The target is a phasin family protein from Sphingomonas jatrophae.

Target sequence: MATAYEAASTTADFSDKAKAMFGDFNDRAKSAMEKSAKLGEEMTEFTKGNVEALVTSGRVAAKGCETLAQDLAETMKKNFESATATMKSFAAVKSPTELFQLQSDYARSYFDGAVADASKFSEAMMKLMGDIAQPLSSRYALAAEKIKATAL

Starting binder: MEKLKKKLKKTLKFIKEVRKFGKKYKKKFKKAGVDDFIEVAFEFGIELNELYVKYAKNQADIFELINEIFNEIFNKRGLNF

Predicted starting complex, target first:
Amino acid sequence: MATAYEAASTTADFSDKAKAMFGDFNDRAKSAMEKSAKLGEEMTEFTKGNVEALVTSGRVAAKGCETLAQDLAETMKKNFESATATMKSFAAVKSPTELFQLQSDYARSYFDGAVADASKFSEAMMKLMGDIAQPLSSRYALAAEKIKATAL
Amino acid sequence: MEKLKKKLKKTLKFIKEVRKFGKKYKKKFKKAGVDDFIEVAFEFGIELNELYVKYAKNQADIFELINEIFNEIFNKRGLNF
Repeated sequence: MATAYEAASTTADFSDKAKAMFGDFNDRAKSAMEKSAKLGEEMTEFTKGNVEALVTSGRVAAKGCETLAQDLAETMKKNFESATATMKSFAAVKSPTELFQLQSDYARSYFDGAVADASKFSEAMMKLMGDIAQPLSSRYALAAEKIKATAL
Repeated sequence: MEKLKKKLKKTLKFIKEVRKFGKKYKKKFKKAGVDDFIEVAFEFGIELNELYVKYAKNQADIFELINEIFNEIFNKRGLNF
């Protein structure tokens, strides 16, 4: 009577432990699958955000490089017109005083124009690079935070 | 005067090159994907800098030729008092 009771209790106890073990395994597998799916969703959204940033930077670069080239071409045209006008004025010069005035005026215009043109070009280039970089640097910061979160 | 005219024609050529360059890279950036965007940006910077350096050298040559014309006119008139 005590032996049969002990055997039945031992069998029921083993069955309860087996059910708990399989339930725990199933719960852990389900949790792992849910966590993996959530990470997959996060990576998809992160990838979409990176593609959107690249597309934005590409559109900014395409418009910006065309605008920069057009502005440079206008500057070159202005400088061509100035040099051509100086050449024509030398052909019509009538006195040494006029000759010195033409040279002085052109030299001043050349150097002042060169400094102003270089400054405008440098500022426009730096602005374009910043406008291209801004969407990408936001994605870089997000990537760095995601790496730190993963390492924890 | 002929040297100066030649350098001025070269300036018109640079204007055309810069406009073509702008159209070229507008198309390249529109087509660029994840794989080649950085390369296109690097190429753009190198080629633009090379175009600007060529132009700047041509402008310096124009200034120098204008100085030569000044000297030629001054020497000719100074000798013929």

All structures and outcomes here are computed predictions, plausible but untested by experiment.

## Candidate 1: position 8

The swap p.Leu8Met changes a leucine in the binder's first helix that rests on target Phe80. The predicted effect is neutral, and the starting binder remains the working design. Methionine also reaches target Ala83 and Thr84, but apparently one flexible hydrophobic side chain serves as well as the other.

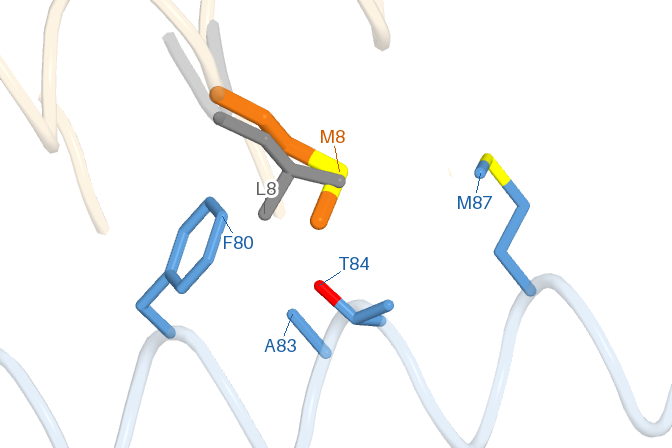
The swap p.Leu8Met, with the old side chain gray, the new one orange, and target Phe80, Ala83, Thr84 and Met87 blue. Dashes in these pictures mark polar contacts in a single prediction; a bond that most other predictions lack is treated as absent in the text.

## Candidate 2: position 74

In the binder's second helix, p.Phe74His replaces a ring touching target Leu99 and Phe100. Predicted binding hardly changes. Histidine keeps both contacts and hydrogen-bonds to target Gln103, while binder Asn67 loses its bond to that glutamine, perhaps an even trade.

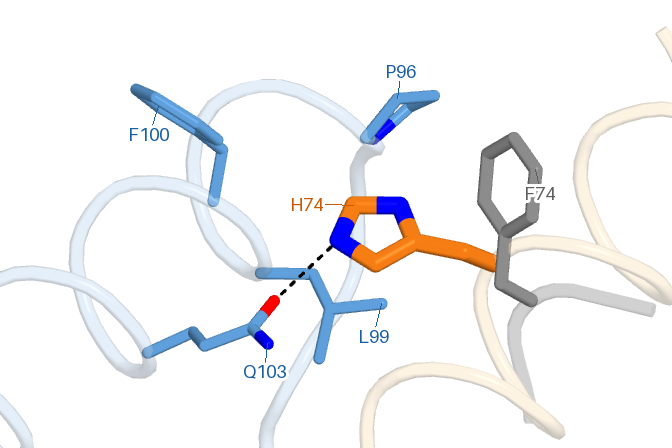
The swap p.Phe74His beside target Leu99, Phe100 and Gln103.

## Candidate 3: positions 12 and 29

Here p.Leu12Met and p.Phe29Arg alter the first helix, where the leucine meets target Phe80 and the phenylalanine covers target Ala61, Ala62 and Cys65. The pair is predicted to leave binding about the same. Methionine still meets Phe80 and arginine retains only Ala62, suggesting that the ring is dispensable, unless the swaps offset each other.

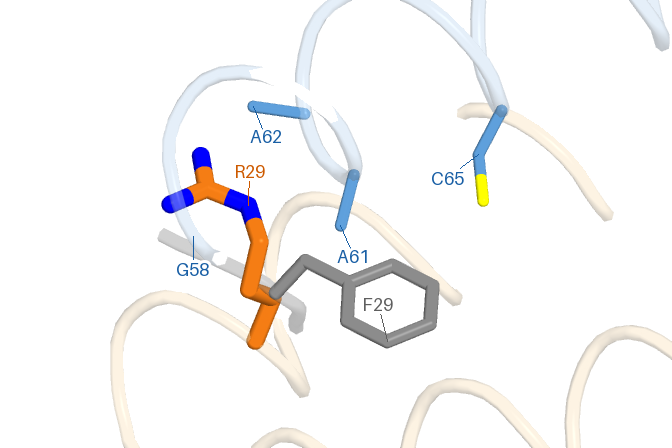
The swap p.Phe29Arg near target Ala61, Ala62 and Cys65.

## Candidate 4: position 1

At the binder's amino terminus, p.Met1Phe replaces a methionine lying against target Met87. This is predicted to impair binding severely. Phenylalanine finds no stable contact with the target, possibly because a rigid ring cannot settle where the flexible chain does.

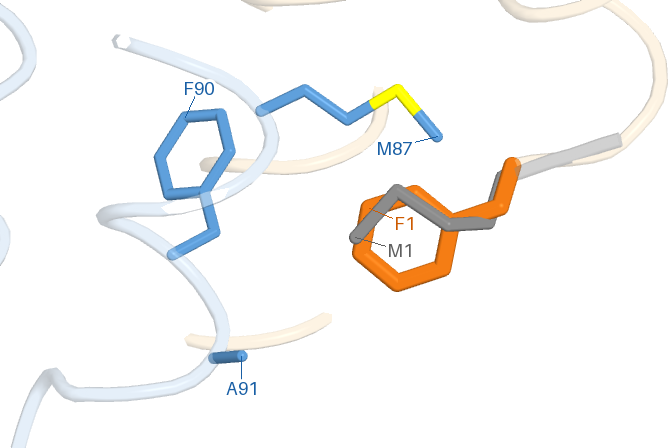
The swap p.Met1Phe with target Met87, Phe90 and Ala91.

## Candidate 5: position 44

The swap p.Phe44Trp enlarges a second-helix ring that contacts target Cys65, Leu128 and Met129. The predicted effect is negligible. Tryptophan sits against target Met125 and Leu128, seemingly exchanging one hydrophobic patch for a comparable one.

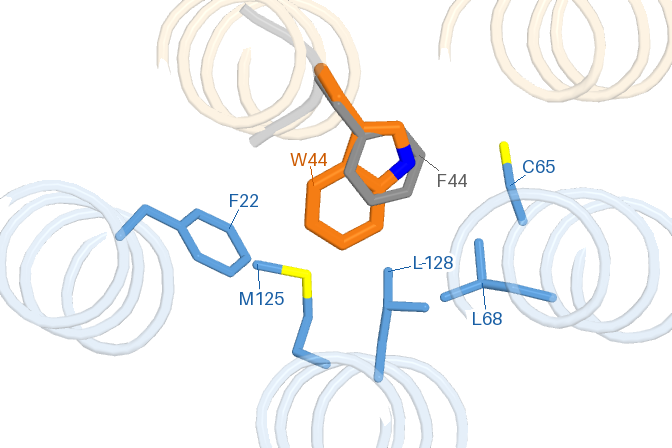
The swap p.Phe44Trp near target Cys65, Met125 and Leu128, with the old binder laid onto the new pose.

## Candidate 6: position 60

With p.Ala60Ile, a branched side chain replaces a second-helix alanine that just grazes target Tyr110. This candidate is predicted to bind far more weakly. The pose shifts, the isoleucine meets target Ala4, and binder Ile69 leaves target Phe90. The original arrangement may have no room for the added bulk.

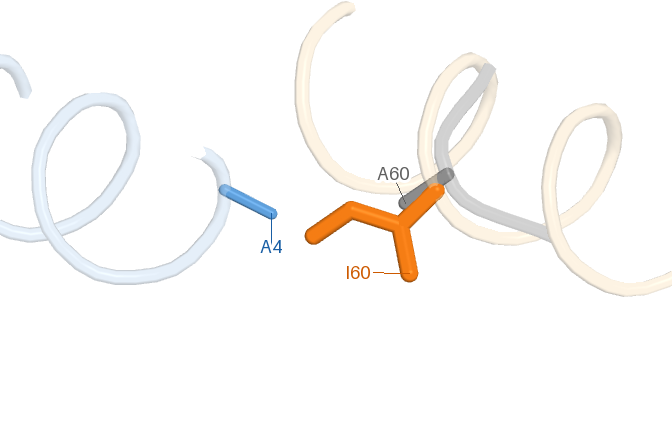
The swap p.Ala60Ile beside target Ala4, with the old binder laid onto the new pose.

## Candidate 7: position 70

The swap p.Phe70Leu trims a second-helix residue set among target Phe90, Leu99, Phe100 and Gln103. It is predicted to improve binding, and this candidate becomes the working design. Leucine gives up Phe100 but keeps the rest, while binder Met1 and Leu4 now reach target Phe90. The smaller side chain may let both helices close around that ring.

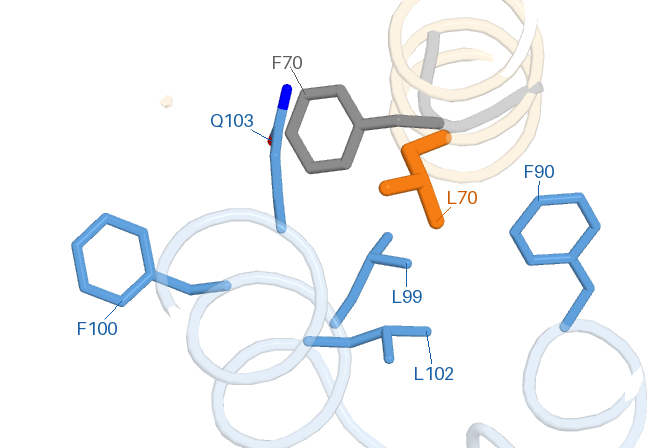
The swap p.Phe70Leu among target Phe90, Leu99, Phe100 and Gln103.

## Candidate 8: positions 37 and 66

This candidate combines p.Phe37Ile and p.Ile66Thr in the second helix. The phenylalanine spans target Leu54, Ser57, Gly58, Ala61 and Ile132; the isoleucine touches target Ala83, Thr86, Phe90 and Tyr106. The predicted effect is strongly negative. Binder Ile37 keeps only target Leu54 and Ser57, and binder Thr66 meets target Met87 and Tyr106. Target Phe90 also loses binder Met1 and Leu4. Reduced hydrophobic burial is a likely cause, though neither swap is isolated.

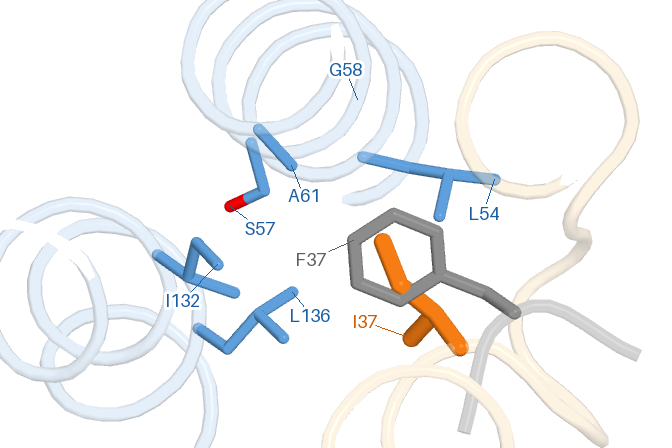
The swap p.Phe37Ile with target Leu54, Ser57, Ala61 and Ile132.

## Candidate 9: positions 37 and 63

Here p.Phe37Leu changes that same ring, and p.Phe63Pro replaces a second-helix ring nestled among target Tyr106, Ala107, Tyr110 and Phe111. Together they are predicted to diminish binding sharply. The binder can no longer be placed reliably, so its contacts are unknown. Proline is a plausible suspect, since it lacks the backbone NH that helices use for hydrogen bonding.

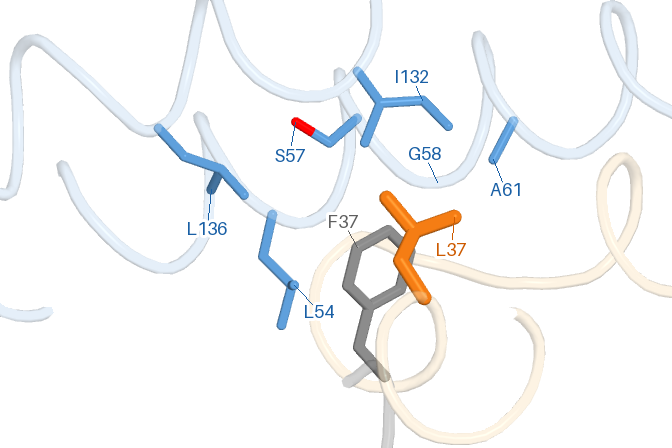
The swap p.Phe37Leu near target Leu54, Ser57 and Ile132, with the variant laid onto the earlier design's pose.

## Candidate 10: position 79

In the binder's tail loop, p.Leu79Trp replaces a leucine touching target Pro96. The swap is predicted to impair binding. Tryptophan spreads over target Lys94, Ser95, Pro96 and Leu99, but binder Phe44 and Tyr52 lose target Met125 and Leu72, respectively. With other contacts gained elsewhere too, the cause is unclear.

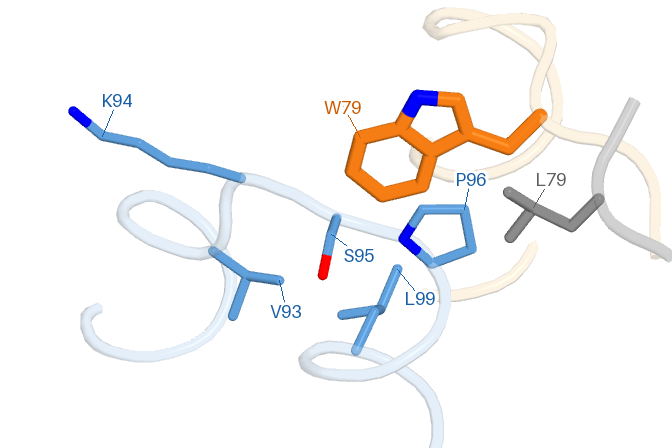
The swap p.Leu79Trp beside target Lys94, Ser95, Pro96 and Leu99.

## Candidate 11: position 51

The swap p.Leu51Val shortens a second-helix residue that only brushes target Met76. Predicted binding stays about level. Valine makes similarly faint contact with target Leu72, so this position probably contributes little.

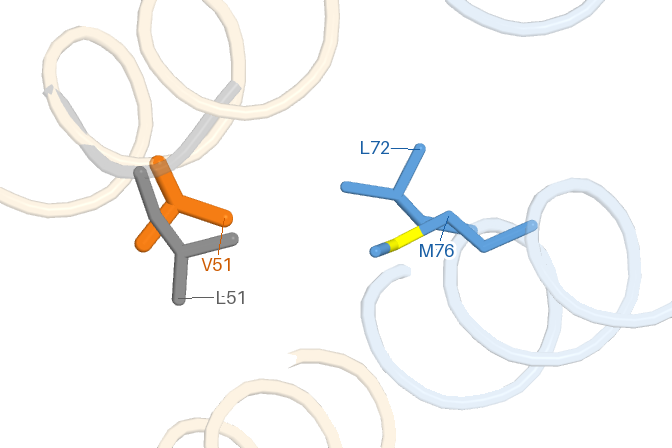
The swap p.Leu51Val near target Leu72 and Met76.

## Candidate 12: position 37

Now p.Phe37Leu comes alone, replacing the ring that bridges target Leu54, Ser57, Gly58, Ala61 and Ile132. The predicted effect is neutral. Leucine keeps only Leu54 and Ser57, so the ring's wider reach seems unnecessary. This points to the proline as the problem in candidate 9. It also casts suspicion on binder Thr66 in candidate 8, although isoleucine at 37 need not behave like leucine.

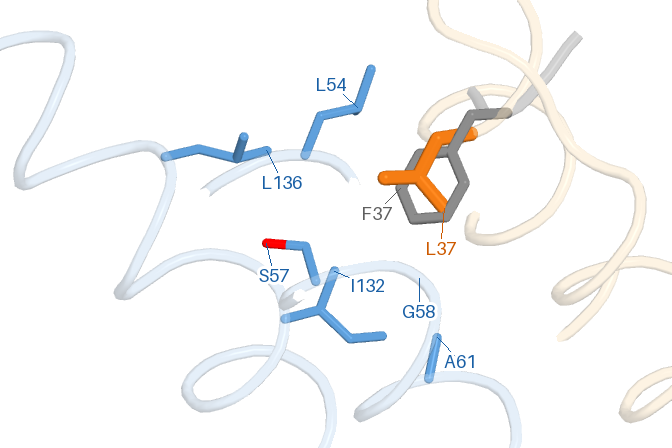
The swap p.Phe37Leu with target Leu54, Ser57, Ala61 and Ile132.

## Candidate 13: positions 63 and 69

In the second helix, p.Phe63Leu replaces the ring among target Tyr106, Ala107, Tyr110 and Phe111, while p.Ile69Met changes a neighbor of target Phe90. The candidate is predicted to bind more weakly. Leucine loses Ala107, and methionine keeps Phe90. The aromatic cluster may prefer an aromatic partner, but either swap could be responsible.

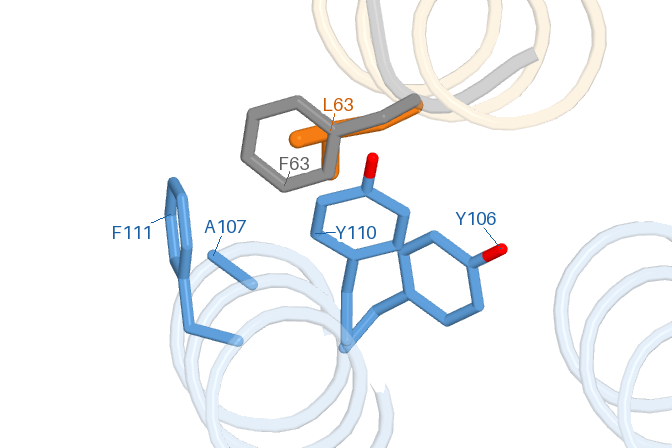
The swap p.Phe63Leu among target Tyr106, Ala107, Tyr110 and Phe111.

## Candidate 14: position 8

The swap p.Leu8Phe changes the first-helix leucine, which now touches target Phe80 and Met87. It is predicted to diminish binding greatly. The ring lies against target Met76, Asn79 and Phe80, binder Phe14 loses Met76, and binder Met1 and Leu4 leave target Phe90. Since methionine is tolerated here, the ring's width and rigidity probably disturb the helix's seating.

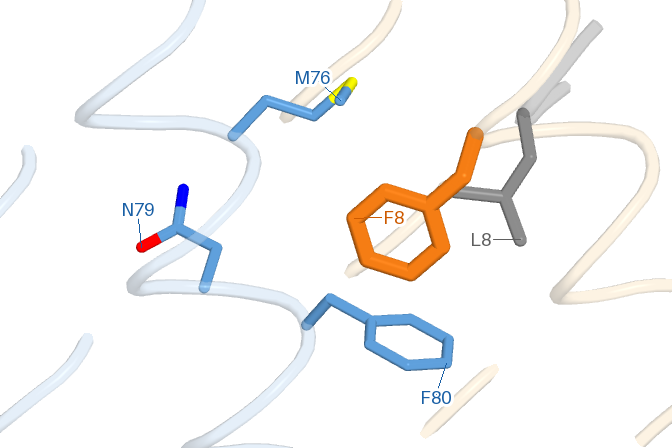
The swap p.Leu8Phe near target Met76, Asn79 and Phe80, with the old binder laid onto the new pose.

## Candidate 15: positions 48 and 79

This candidate pairs p.Leu48Trp, at a second-helix leucine touching target Leu68, Phe121 and Met125, with p.Leu79Trp, at the tail leucine beside target Pro96. The pair is predicted to boost binding, and both swaps enter the working design. Binder Trp48 keeps the leucine's partners and adds target Leu72, while binder Trp79 makes the same contacts as in candidate 10. Binder Tyr52 gains a hydrogen bond to the backbone of target Ala118. Because the tail swap alone is unfavorable, the gain appears to need Trp48, whose larger ring may fill this hydrophobic patch better. Whether Trp79 helps alongside it is unknown.

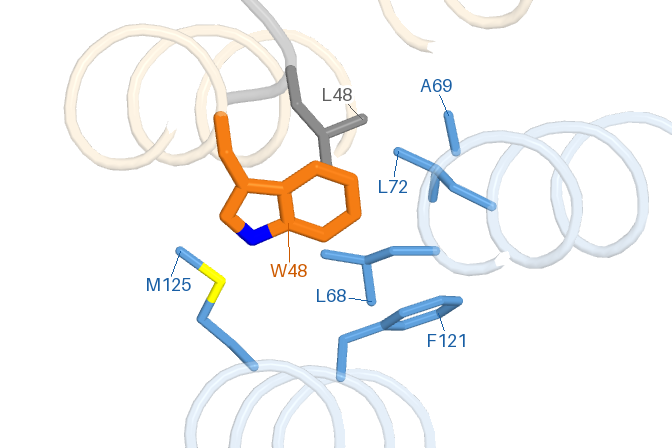
The swap p.Leu48Trp among target Leu68, Leu72, Phe121 and Met125.

## Candidate 16: positions 48 and 70

Here p.Trp48Leu removes the ring against target Leu68, Leu72, Phe121 and Met125, and p.Leu70Arg replaces the leucine beside target Phe90, Leu99 and Gln103. The predicted effect is negative, so the working design stands. Binder Leu48 keeps only Phe121 and Met125, while arginine retains its predecessor's partners but brings charge to a largely hydrophobic site. Either change could account for the decline.

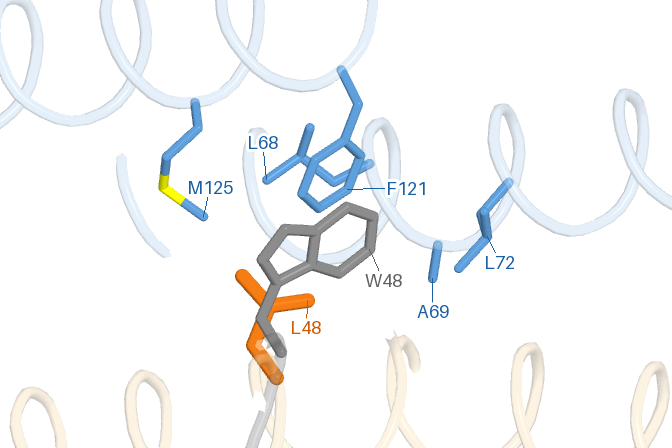
The swap p.Trp48Leu with target Leu68, Leu72, Phe121 and Met125.

## The resulting design

The best design overall is candidate 15, carrying p.Leu48Trp, p.Phe70Leu and p.Leu79Trp. It is predicted to bind far more tightly than the starting binder.

Final sequence: MEKLKKKLKKTLKFIKEVRKFGKKYKKKFKKAGVDDFIEVAFEFGIEWNELYVKYAKNQADIFELINEILNEIFNKRGWNF

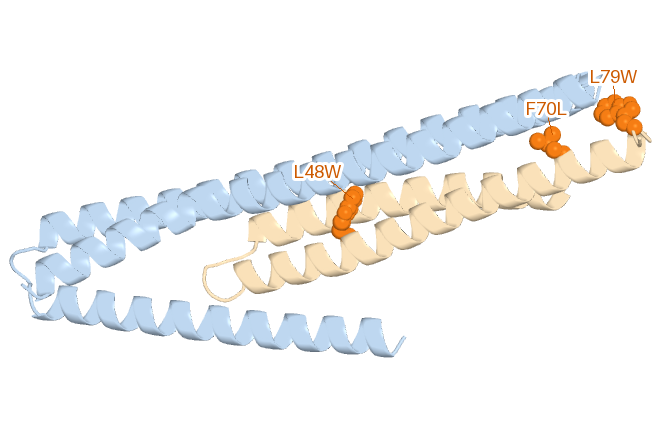
The whole final complex, with the target pale blue, the binder pale orange, and side chains that differ from the start as orange spheres.

## What this target wants

The predictions favor a long hydrophobic face built from both binder helices, with each side chain sized to its site. On the binder, they favor tryptophan at 48 against target Leu68, Leu72, Phe121 and Met125, and leucine over phenylalanine at 70 beside target Phe90. Flexible chains suit the amino-terminal end: methionine at 1, and leucine or methionine at 8. Paired swaps suggest, less firmly, keeping an aromatic ring at 63 and a hydrophobic residue at 66.

Polar contacts accompany this face in the model, though no swap tests them: binder Arg19, Lys26 and Glu39 form salt bridges with target Glu74, Glu66 and Lys19, respectively. Binder positions 12, 29, 37, 44, 51 and 74 allow some variation without predicted gain.

The predictions argue against phenylalanine at binder positions 1 or 8, added bulk at 60, tryptophan at 79 without tryptophan at 48, and probably proline within the second helix.